# Mutating a nanobody against a DUF4258 domain-containing protein

Target, a DUF4258 domain-containing protein from Cystobacterineae: MDVFFDVGPFRLTRHAKQRAVERGISLEVVRIVIRHGMPLRDERGDRYSVQGVRRPCCIPPGLWNKALGVVVPVDRYGDIPTLIRESGPKAGAGRG

Starting nanobody binder, numbered sequentially: EVQLLESGGGLVQPGGSLRLSCAASGRTDSIIYMGWFRQAPGKGREFVATIRWIDGSTYYGDSVKGRFTISRDNSKNTAYLQMNSLRAEDTAVYYCAAVAWEDIGPGLRKPSLYWGQGTQVTVSS

Modelled complex:
Amino acid sequence: MDVFFDVGPFRLTRHAKQRAVERGISLEVVRIVIRHGMPLRDERGDRYSVQGVRRPCCIPPGLWNKALGVVVPVDRYGDIPTLIRESGPKAGAGRG
Amino acid sequence: EVQLLESGGGLVQPGGSLRLSCAASGRTDSIIYMGWFRQAPGKGREFVATIRWIDGSTYYGDSVKGRFTISRDNSKNTAYLQMNSLRAEDTAVYYCAAVAWEDIGPGLRKPSLYWGQGTQVTVSS
Repeated sequence: MDVFFDVGPFRLTRHAKQRAVERGISLEVVRIVIRHGMPLRDERGDRYSVQGVRRPCCIPPGLWNKALGVVVPVDRYGDIPTLIRESGPKAGAGRG
Repeated sequence: EVQLLESGGGLVQPGGSLRLSCAASGRTDSIIYMGWFRQAPGKGREFVATIRWIDGSTYYGDSVKGRFTISRDNSKNTAYLQMNSLRAEDTAVYYCAAVAWEDIGPGLRKPSLYWGQGTQVTVSS
């Protein structure tokens, strides 16, 4: 049951796709964060990160490392409205 | 937390039509999307169609756009896939799928993917 659910070509919004290109975030990384990440506790709604999550054995360390700095928000419609690359302090430790 | 029961598969001639149904039970108030994937022999699982539960927005894979129509009946927690102009390459096992919120701890949730049992669709001349 490792299939990442992606709804058509735009499960990510158009804005999120632009951010993926700008920030060098592959769709595979987004799938990893959604599937394996934990919610961040903040007022911005549901946001997910794999920071502090134990790497599953089925995911190569190099690919996992690419996901560590990525935060994926999910809106109330279940869409990904943007993608965030955190640099510096640990994800979820600062302003989420 | 969500169970999916599929129906409506079968054998049909090229150019024909079929309608698949997927009924959800369990925590149906948590459903965000319902839709279908399909898997042909020797191939990977391919996205077919989905419908956003809250507003009825629909999305389709390129290979089925214009031929398949997804719809819903919220009162029955059921999605429908109308498949028209069927071709031999549409032959596959069709899996209903749902994205729904999963509670993973106090005040914590994440979107999770749930699958039906699959139903065979065979298009043969």

All structures and binding outcomes here come from computation, and none has been measured.

## Step 1: p.Val99Trp/p.Leu108Glu

Both mutations fall in the binder's CDR3, where Val99 has no lasting target contact and Leu108 rests against target Pro39 and Arg41. The variant is a far poorer predicted binder than the starting design, which remains the running best. It cannot be placed reliably on the target. Tryptophan may be too bulky, or glutamate may spoil a nonpolar contact.

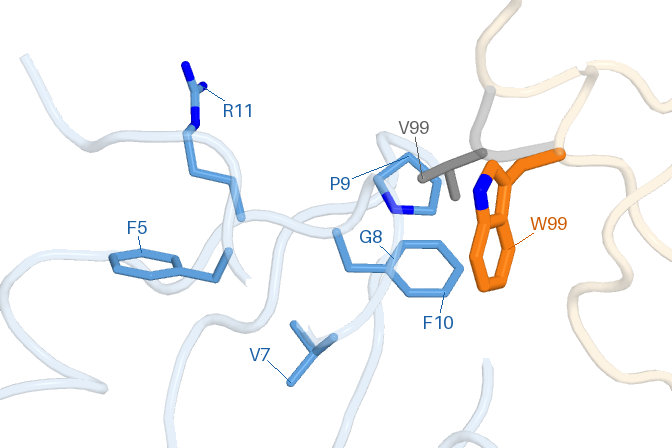
Binder p.Val99Trp near target Phe5, Pro9 and Phe10, with the old side chain gray, the new one orange and target residues blue. Dashes in these pictures mark polar contacts in a single prediction; the discussion ignores those that don't recur across predictions.

## Step 2: p.Tyr33Val/p.Leu113Ser

Binder Tyr33, in CDR1, hydrogen-bonds to target Asp79, while Leu113, in CDR3, has no consistent partner. The variant scores below the running best and is dropped. Its binding geometry is uncertain. Valine's side chain cannot form a hydrogen bond, which may matter, but the serine could also be responsible.

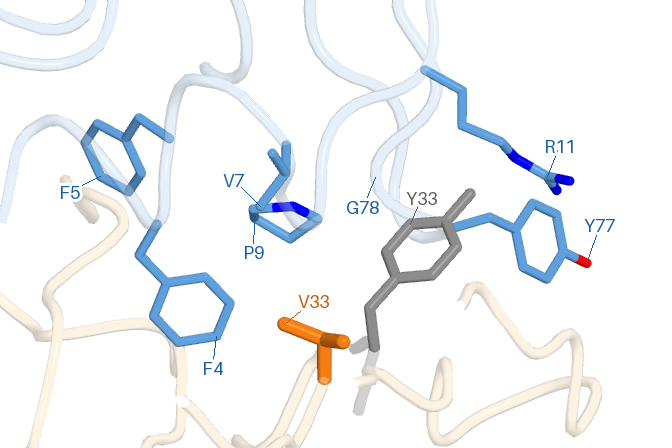
Binder p.Tyr33Val near target Pro9, Arg11 and Tyr77.

## Step 3: p.Tyr33Asn/p.Val99Leu

Binder Tyr33 again gives up its bond to target Asp79, and the unengaged Val99 grows by one carbon. The pair is predicted to bind more tightly and becomes the running best. Asn33 hydrogen-bonds to the backbone of target Pro9, Leu99 lies against target Pro9 and Phe10, and binder Leu113 now reaches that proline too. Leucine plausibly covers a nonpolar patch that valine misses, though the two mutations share the credit.

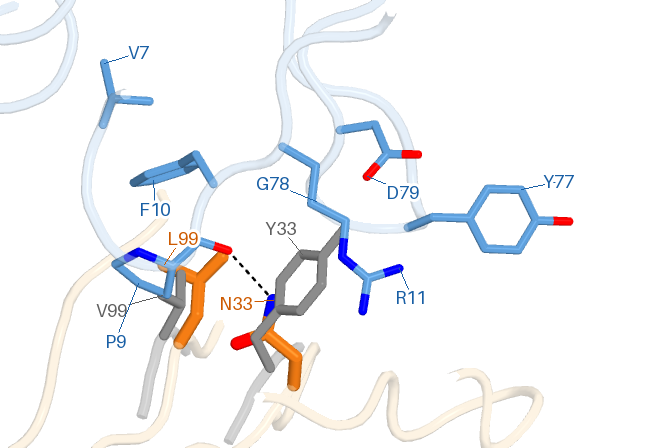
Binder p.Tyr33Asn/p.Val99Leu with target Pro9, Phe10 and Asp79.

## Step 4: p.Thr50Pro/p.Tyr59Phe

In the binder's CDR2, Thr50 makes no stable contact and Tyr59 leans on target Arg11. The variant is inferior by the score and is set aside. Both new residues touch target Phe5, and position 59 leaves Arg11. Proline may strain the binder's strand, or the tyrosine hydroxyl may be missed.

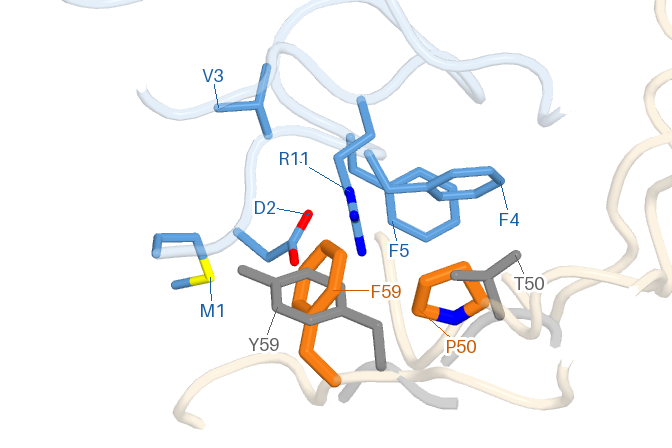
Binder p.Thr50Pro/p.Tyr59Phe with target Phe4, Phe5 and Arg11.

## Step 5: p.Thr50Trp/p.Arg52Lys

Binder Thr50 is unengaged. Arg52, also in CDR2, touches target Tyr77 and forms a salt bridge with Asp79, close to the like charge of Arg11. These mutations are predicted to stabilize the complex, and both are carried forward.

Trp50 meets target Phe4 and Phe5. Lys52 keeps arginine's contacts and adds a hydrogen bond to the backbone of target Tyr77. Binder Asn33 now bonds to that backbone too, Asp55 touches the same tyrosine, and Ile54 reaches target Arg76, while binder Phe37 loses target Gly8. A broad indole against two phenylalanines is a likely source of the gain, although it is not tested alone.

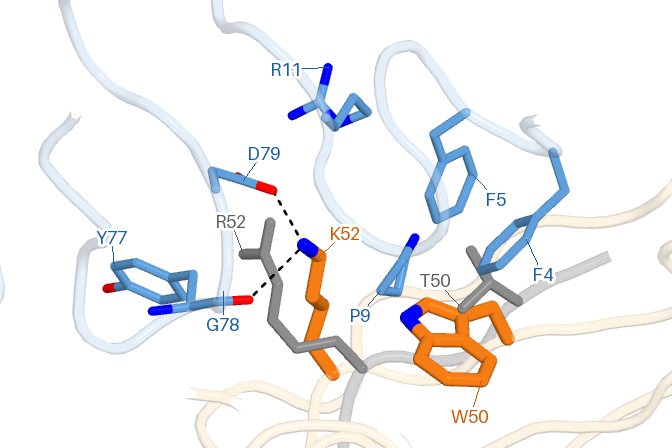
Binder p.Thr50Trp/p.Arg52Lys with target Phe4, Phe5, Tyr77 and Asp79.

## Step 6: p.Tyr59Asn/p.Pro111Arg

Binder Tyr59 contacts target Phe5 and Arg11, and Pro111, in CDR3, nestles among target Phe10, Tyr48 and Val74. The variant scores far below the running best and is discarded. No dependable arrangement of the complex emerges. A long, charged arginine probably suits proline's nonpolar niche poorly, and asparagine offers less surface than tyrosine.

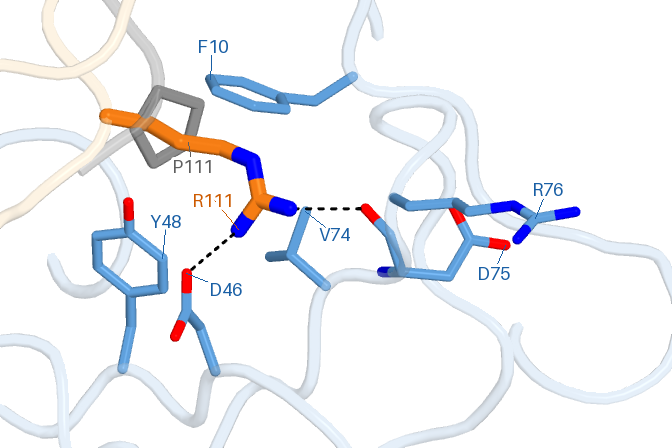
Binder p.Pro111Arg with target Phe10, Tyr48 and Val74.

## Step 7: p.Asn33Tyr/p.Trp50Thr

Two starting residues return, replacing binder Asn33, bonded to the backbone of target Tyr77, and Trp50, which covers target Phe4 and Phe5. The result is predicted to bind much more weakly and is not kept. Tyr33 touches target Pro9 and bonds to its backbone, while Thr50 only grazes Phe4. Lost aromatic contact is a plausible cost, alongside the lost bond to Tyr77.

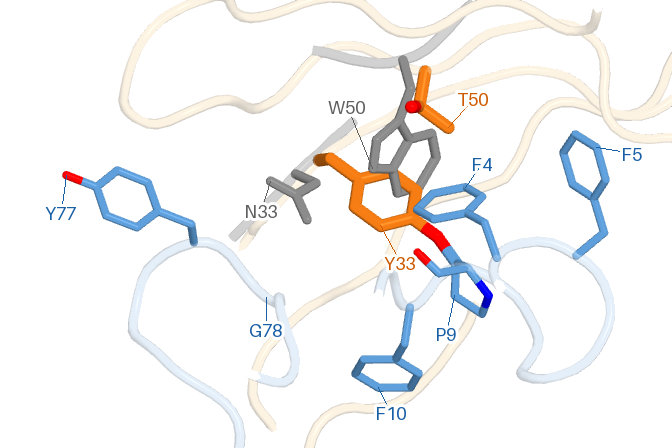
Binder p.Asn33Tyr/p.Trp50Thr with target Phe4, Phe5, Pro9 and Tyr77.

## Step 8: p.Ile32Tyr/p.Lys110Tyr

Binder Ile32, in CDR1, sits against target Tyr77. Lys110, in CDR3, lies along target Tyr48 and hydrogen-bonds to the backbone of Ile34, Arg35 and Gly37. The variant is a much poorer predicted binder and is rejected. Its position on the target is unresolved. Lysine's ammonium group seems suited to the carbonyls at this helix end, an arrangement tyrosine could hardly reproduce, though Tyr32 may also contribute.

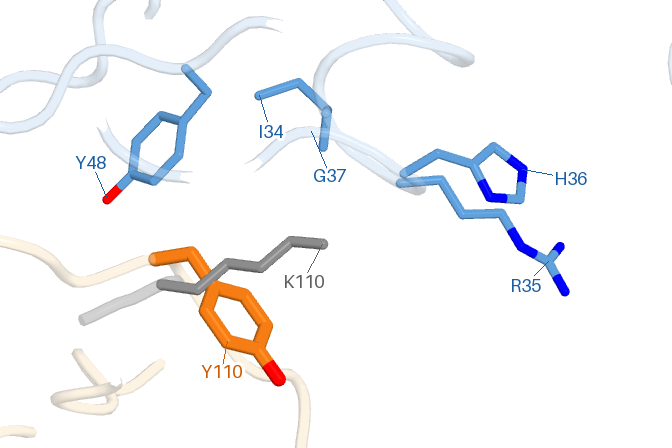
Binder p.Lys110Tyr, overlaid on the earlier design's pose, with target Ile34, Arg35, Gly37 and Tyr48.

## Step 9: p.Ile32Val/p.Leu108Val

Two binder side chains shorten: Ile32, beside target Tyr77, and Leu108, across target Pro39 and Arg41. The pair is predicted to destabilize the complex, so the running best stands. Val32 still touches Tyr77, but Val108 reaches only Pro39, and binder Pro111 loses target Val74. The shorter reach at 108 may loosen the fit of CDR3.

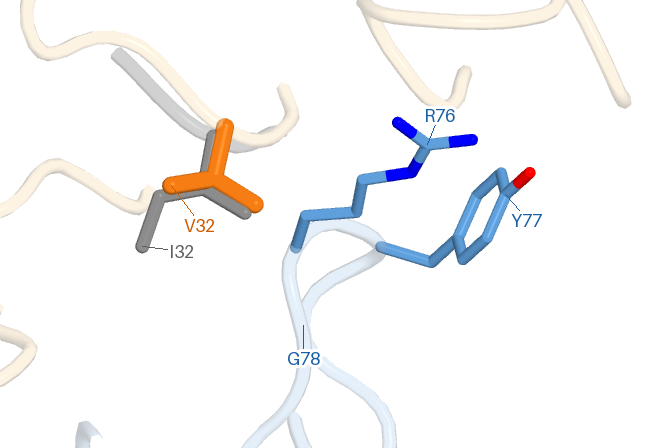
Binder p.Ile32Val with target Arg76, Tyr77 and Gly78.

## Step 10: p.Lys52Arg/p.Leu99His

Binder Lys52 engages target Tyr77 and Asp79 near Arg11, and Leu99 covers target Pro9 and Phe10. The variant is far inferior by the score and goes no further. It yields no trustworthy pose. Since arginine makes the Asp79 salt bridge in earlier designs, polar histidine on a nonpolar patch is the likelier cause.

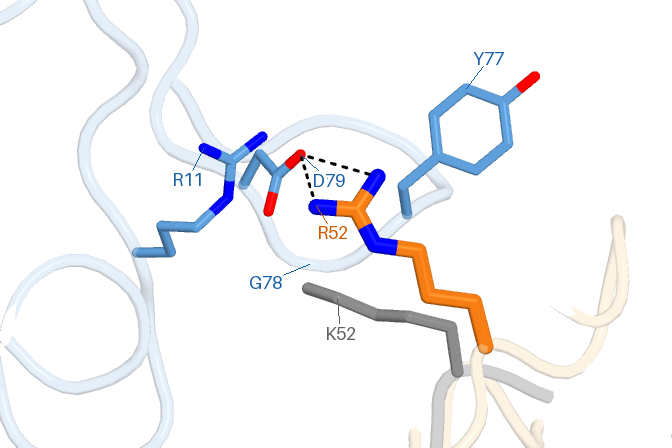
Binder p.Lys52Arg with target Arg11, Tyr77 and Asp79.

## Step 11: p.Asn33Tyr/p.Leu99Tyr

Tyrosines replace binder Asn33, bonded to the target's Tyr77 backbone, and Leu99, resting on target Pro9 and Phe10. The variant is predicted to bind far more weakly and is dropped. Tyr99 retains both partners, and Tyr33 touches Pro9 and bonds to its backbone. However, the binder shifts, and its Phe37, Phe47 and Trp50 all lose target Phe4. Two large rings at Pro9 may push the neighboring aromatic cluster apart.

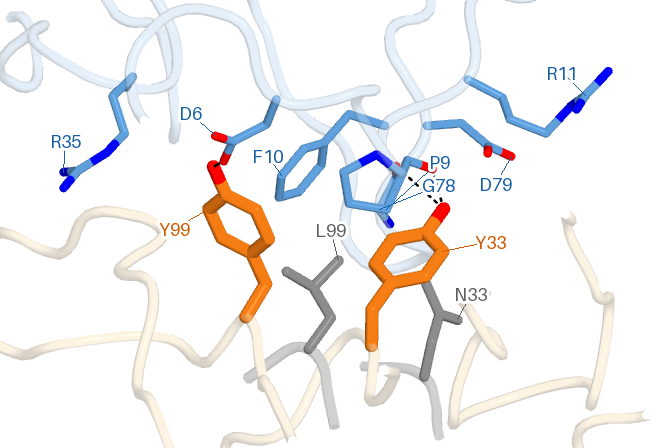
Binder p.Asn33Tyr/p.Leu99Tyr with target Pro9, Phe10 and Arg11.

## Step 12: p.Tyr59Arg/p.Arg109Tyr

Binder Tyr59 touches target Phe5 and Arg11. Arg109, in CDR3, forms a salt bridge with target Asp46 and a backbone hydrogen bond to Tyr48. The variant scores well below the running best, which is retained. The model finds no convincing placement. Charge could explain this at either site, since Tyr109 cannot form the salt bridge and Arg59 may repel target Arg11.

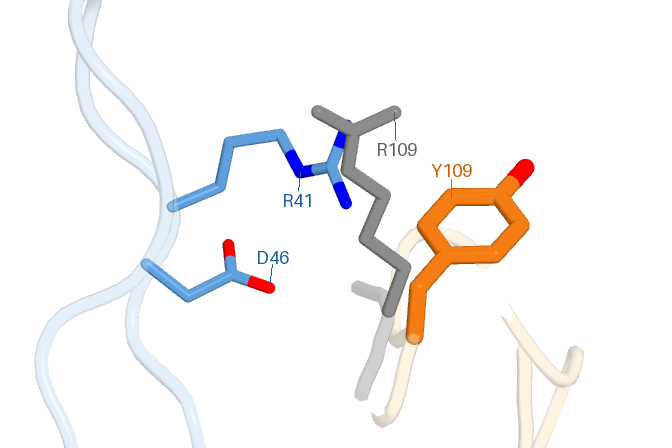
Binder p.Arg109Tyr with target Arg41 and Asp46.

## Step 13: p.Asn33Gly/p.Lys110Phe

Binder Asn33 bonds to the backbone of target Tyr77, while Lys110 bonds to that of Ile34, Arg35 and Gly37 and flanks Tyr48. The mutations are predicted to destabilize the complex greatly, and neither is adopted. The docking is again uncertain. Glycine and phenylalanine offer no side-chain hydrogen bonds, so two polar anchors probably go at once.

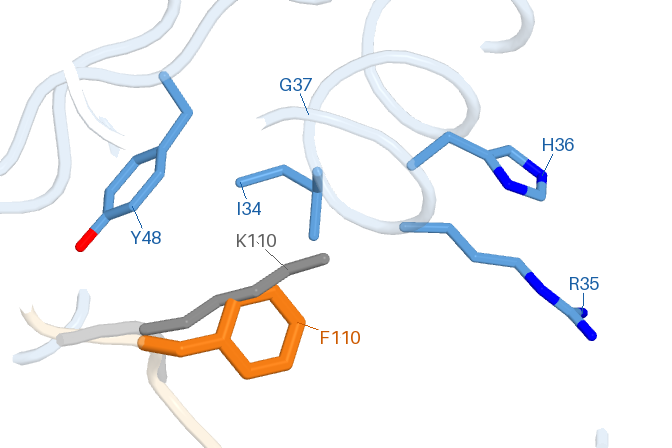
Binder p.Lys110Phe, superimposed on the earlier design's pose, with target Ile34, Arg35, Gly37 and Tyr48.

## Step 14: p.Ile54Leu/p.Ile104Trp

Binder Ile54, in CDR2, contacts target Arg76 and Tyr77, and Ile104, in CDR3, contacts target Met38 and Pro39. The variant is a better predicted binder and takes over as the running best. Both new residues keep the same partners, so the contacts alone do not explain the gain. Tryptophan may cover the methionine and proline more fully, or leucine's branching may fit its site better.

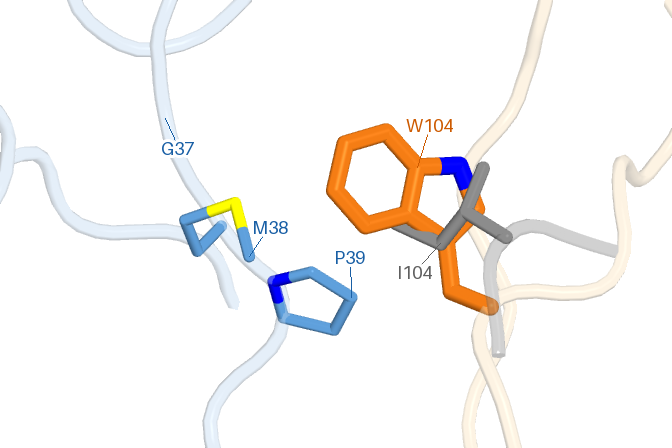
Binder p.Ile104Trp with target Gly37, Met38 and Pro39.

## Step 15: p.Lys52Arg/p.Trp101Tyr

Binder Lys52 touches target Tyr77 and pairs with Asp79 near Arg11, while Trp101, in CDR3, rests on target Asp46. The variant scores about level with the running best, which stays in place. Arg52 reproduces lysine's contacts, and Tyr101 only brushes target Asp46, Asp75 and Arg76. Unless the effects cancel, either positive residue serves at 52 and Trp101's contact adds little.

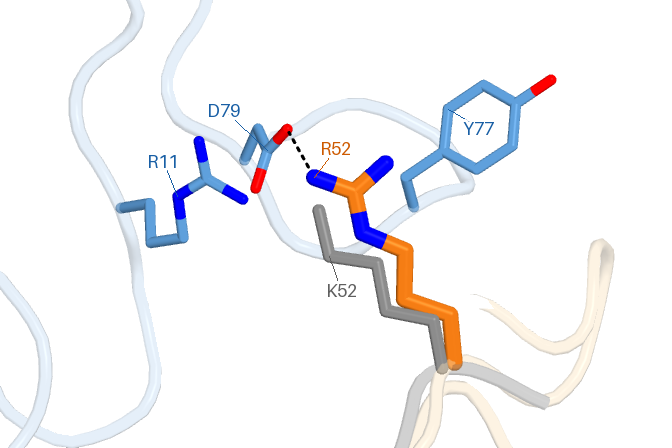
Binder p.Lys52Arg with target Arg11, Tyr77 and Asp79.

## Step 16: p.Asn33Tyr/p.Arg109Lys

Binder Asn33 bonds to the target's Tyr77 backbone, and Arg109 lies against target Asp46 in a salt bridge, with a backbone bond to Tyr48. The variant is predicted to bind much more weakly and is set aside. Lys109 keeps only the backbone bond, and Tyr33 merely skims target Tyr77, Gly78 and Asp79. Binder Asp55 loses target Tyr77, while Trp101 gains target Val74. Positive charge alone appears insufficient to hold Asp46, though Tyr33 may share the cost.

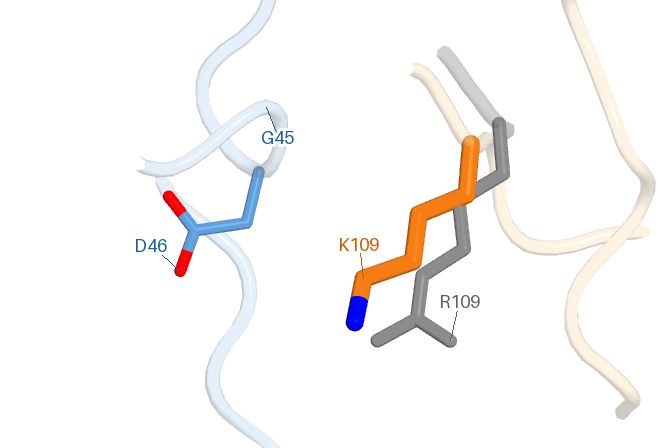
Binder p.Arg109Lys with target Gly45 and Asp46.

## Step 17: p.Ile32Phe/p.Arg109Lys

The same mutation of binder Arg109, partner of target Asp46 and Tyr48, now accompanies one at Ile32, which touches target Tyr77. This pair is far inferior by the score and is not carried forward. Phe32 meets target Gly78 instead. Lys109 makes backbone bonds to target Gly45 and Tyr48, but again no salt bridge. Binder Trp101 trades target Asp46 for Val74, and Lys110 loses its bond to target Ile34. Arginine's longer reach and forked tip may help hold this stretch of CDR3 in place.

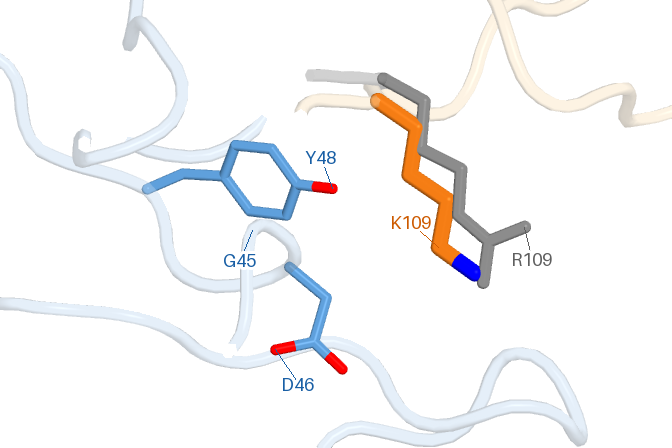
Binder p.Arg109Lys with target Gly45, Asp46 and Tyr48.

## Step 18: p.Tyr59Leu/p.Arg109Tyr

Binder Tyr59 rests on target Phe5, and Arg109 engages target Asp46 and Tyr48. The variant scores far below the running best and is discarded. Leu59 touches target Phe5 and Arg11, while Tyr109 retains just the backbone bond to Tyr48. Binder Phe47 gains target Phe5, but Trp50 loses target Pro9 and Trp101 loses Asp46. The missing salt bridge is the likeliest cause, as every replacement of Arg109 fares badly, albeit always beside another mutation.

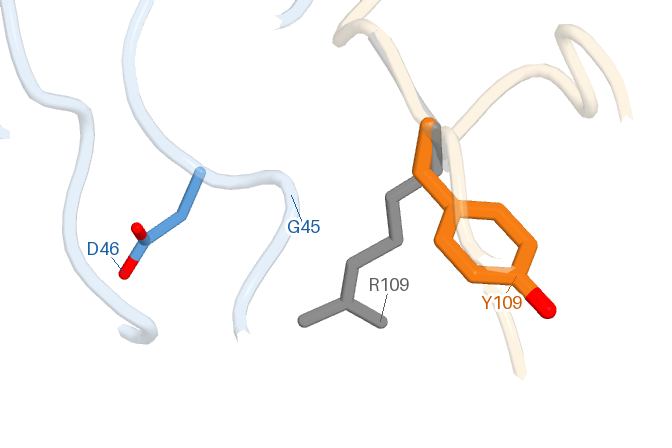
Binder p.Arg109Tyr with target Gly45 and Asp46.

## The overall best design

The design from step 14 is the best overall, carrying p.Tyr33Asn/p.Thr50Trp/p.Arg52Lys/p.Ile54Leu/p.Val99Leu/p.Ile104Trp. It is a far better predicted binder than the start, and its interface is modelled with confidence.

Final nanobody: EVQLLESGGGLVQPGGSLRLSCAASGRTDSIINMGWFRQAPGKGREFVAWIKWLDGSTYYGDSVKGRFTISRDNSKNTAYLQMNSLRAEDTAVYYCAALAWEDWGPGLRKPSLYWGQGTQVTVSS

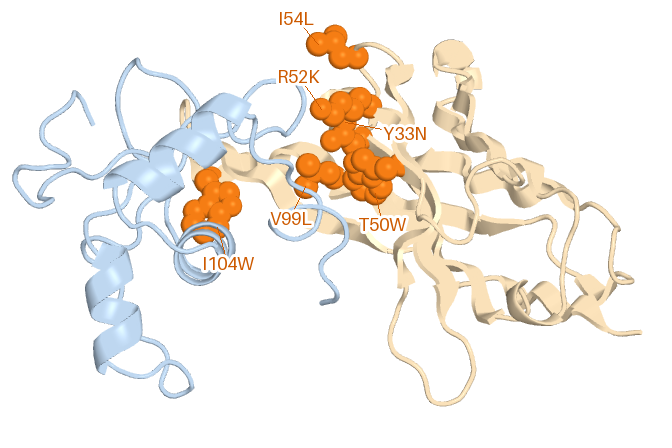
The whole final complex, with the target pale blue, the binder pale orange and side chains that differ from the start as orange spheres.

## What this target wants from a binder

The predictions favor nonpolar cover for the target's N-terminal stretch. Binder Trp50, framework Phe37 and Phe47, and Tyr59 gather around target Phe4 and Phe5, while Leu99, Pro111 and Leu113 meet target Pro9 or Phe10. Around target Met38, Pro39 and Arg41, they favor binder Trp104 and Leu108.

The preferred polar anchors are binder Arg109 for target Asp46, Lys110 for the backbone of target Ile34, Arg35 and Gly37, and either lysine or arginine at 52 for target Asp79. Target Tyr77 suits a small hydrogen-bonding side chain, binder Asn33, with aliphatic Ile32 and Leu54 alongside.

The predictions disfavor rings at binder positions 32, 99 and 110, a return to Tyr33, shorter or charged residues at 108, and replacing Tyr59, Arg109 or Pro111. Because every step pairs two mutations, each single-position preference remains an inference.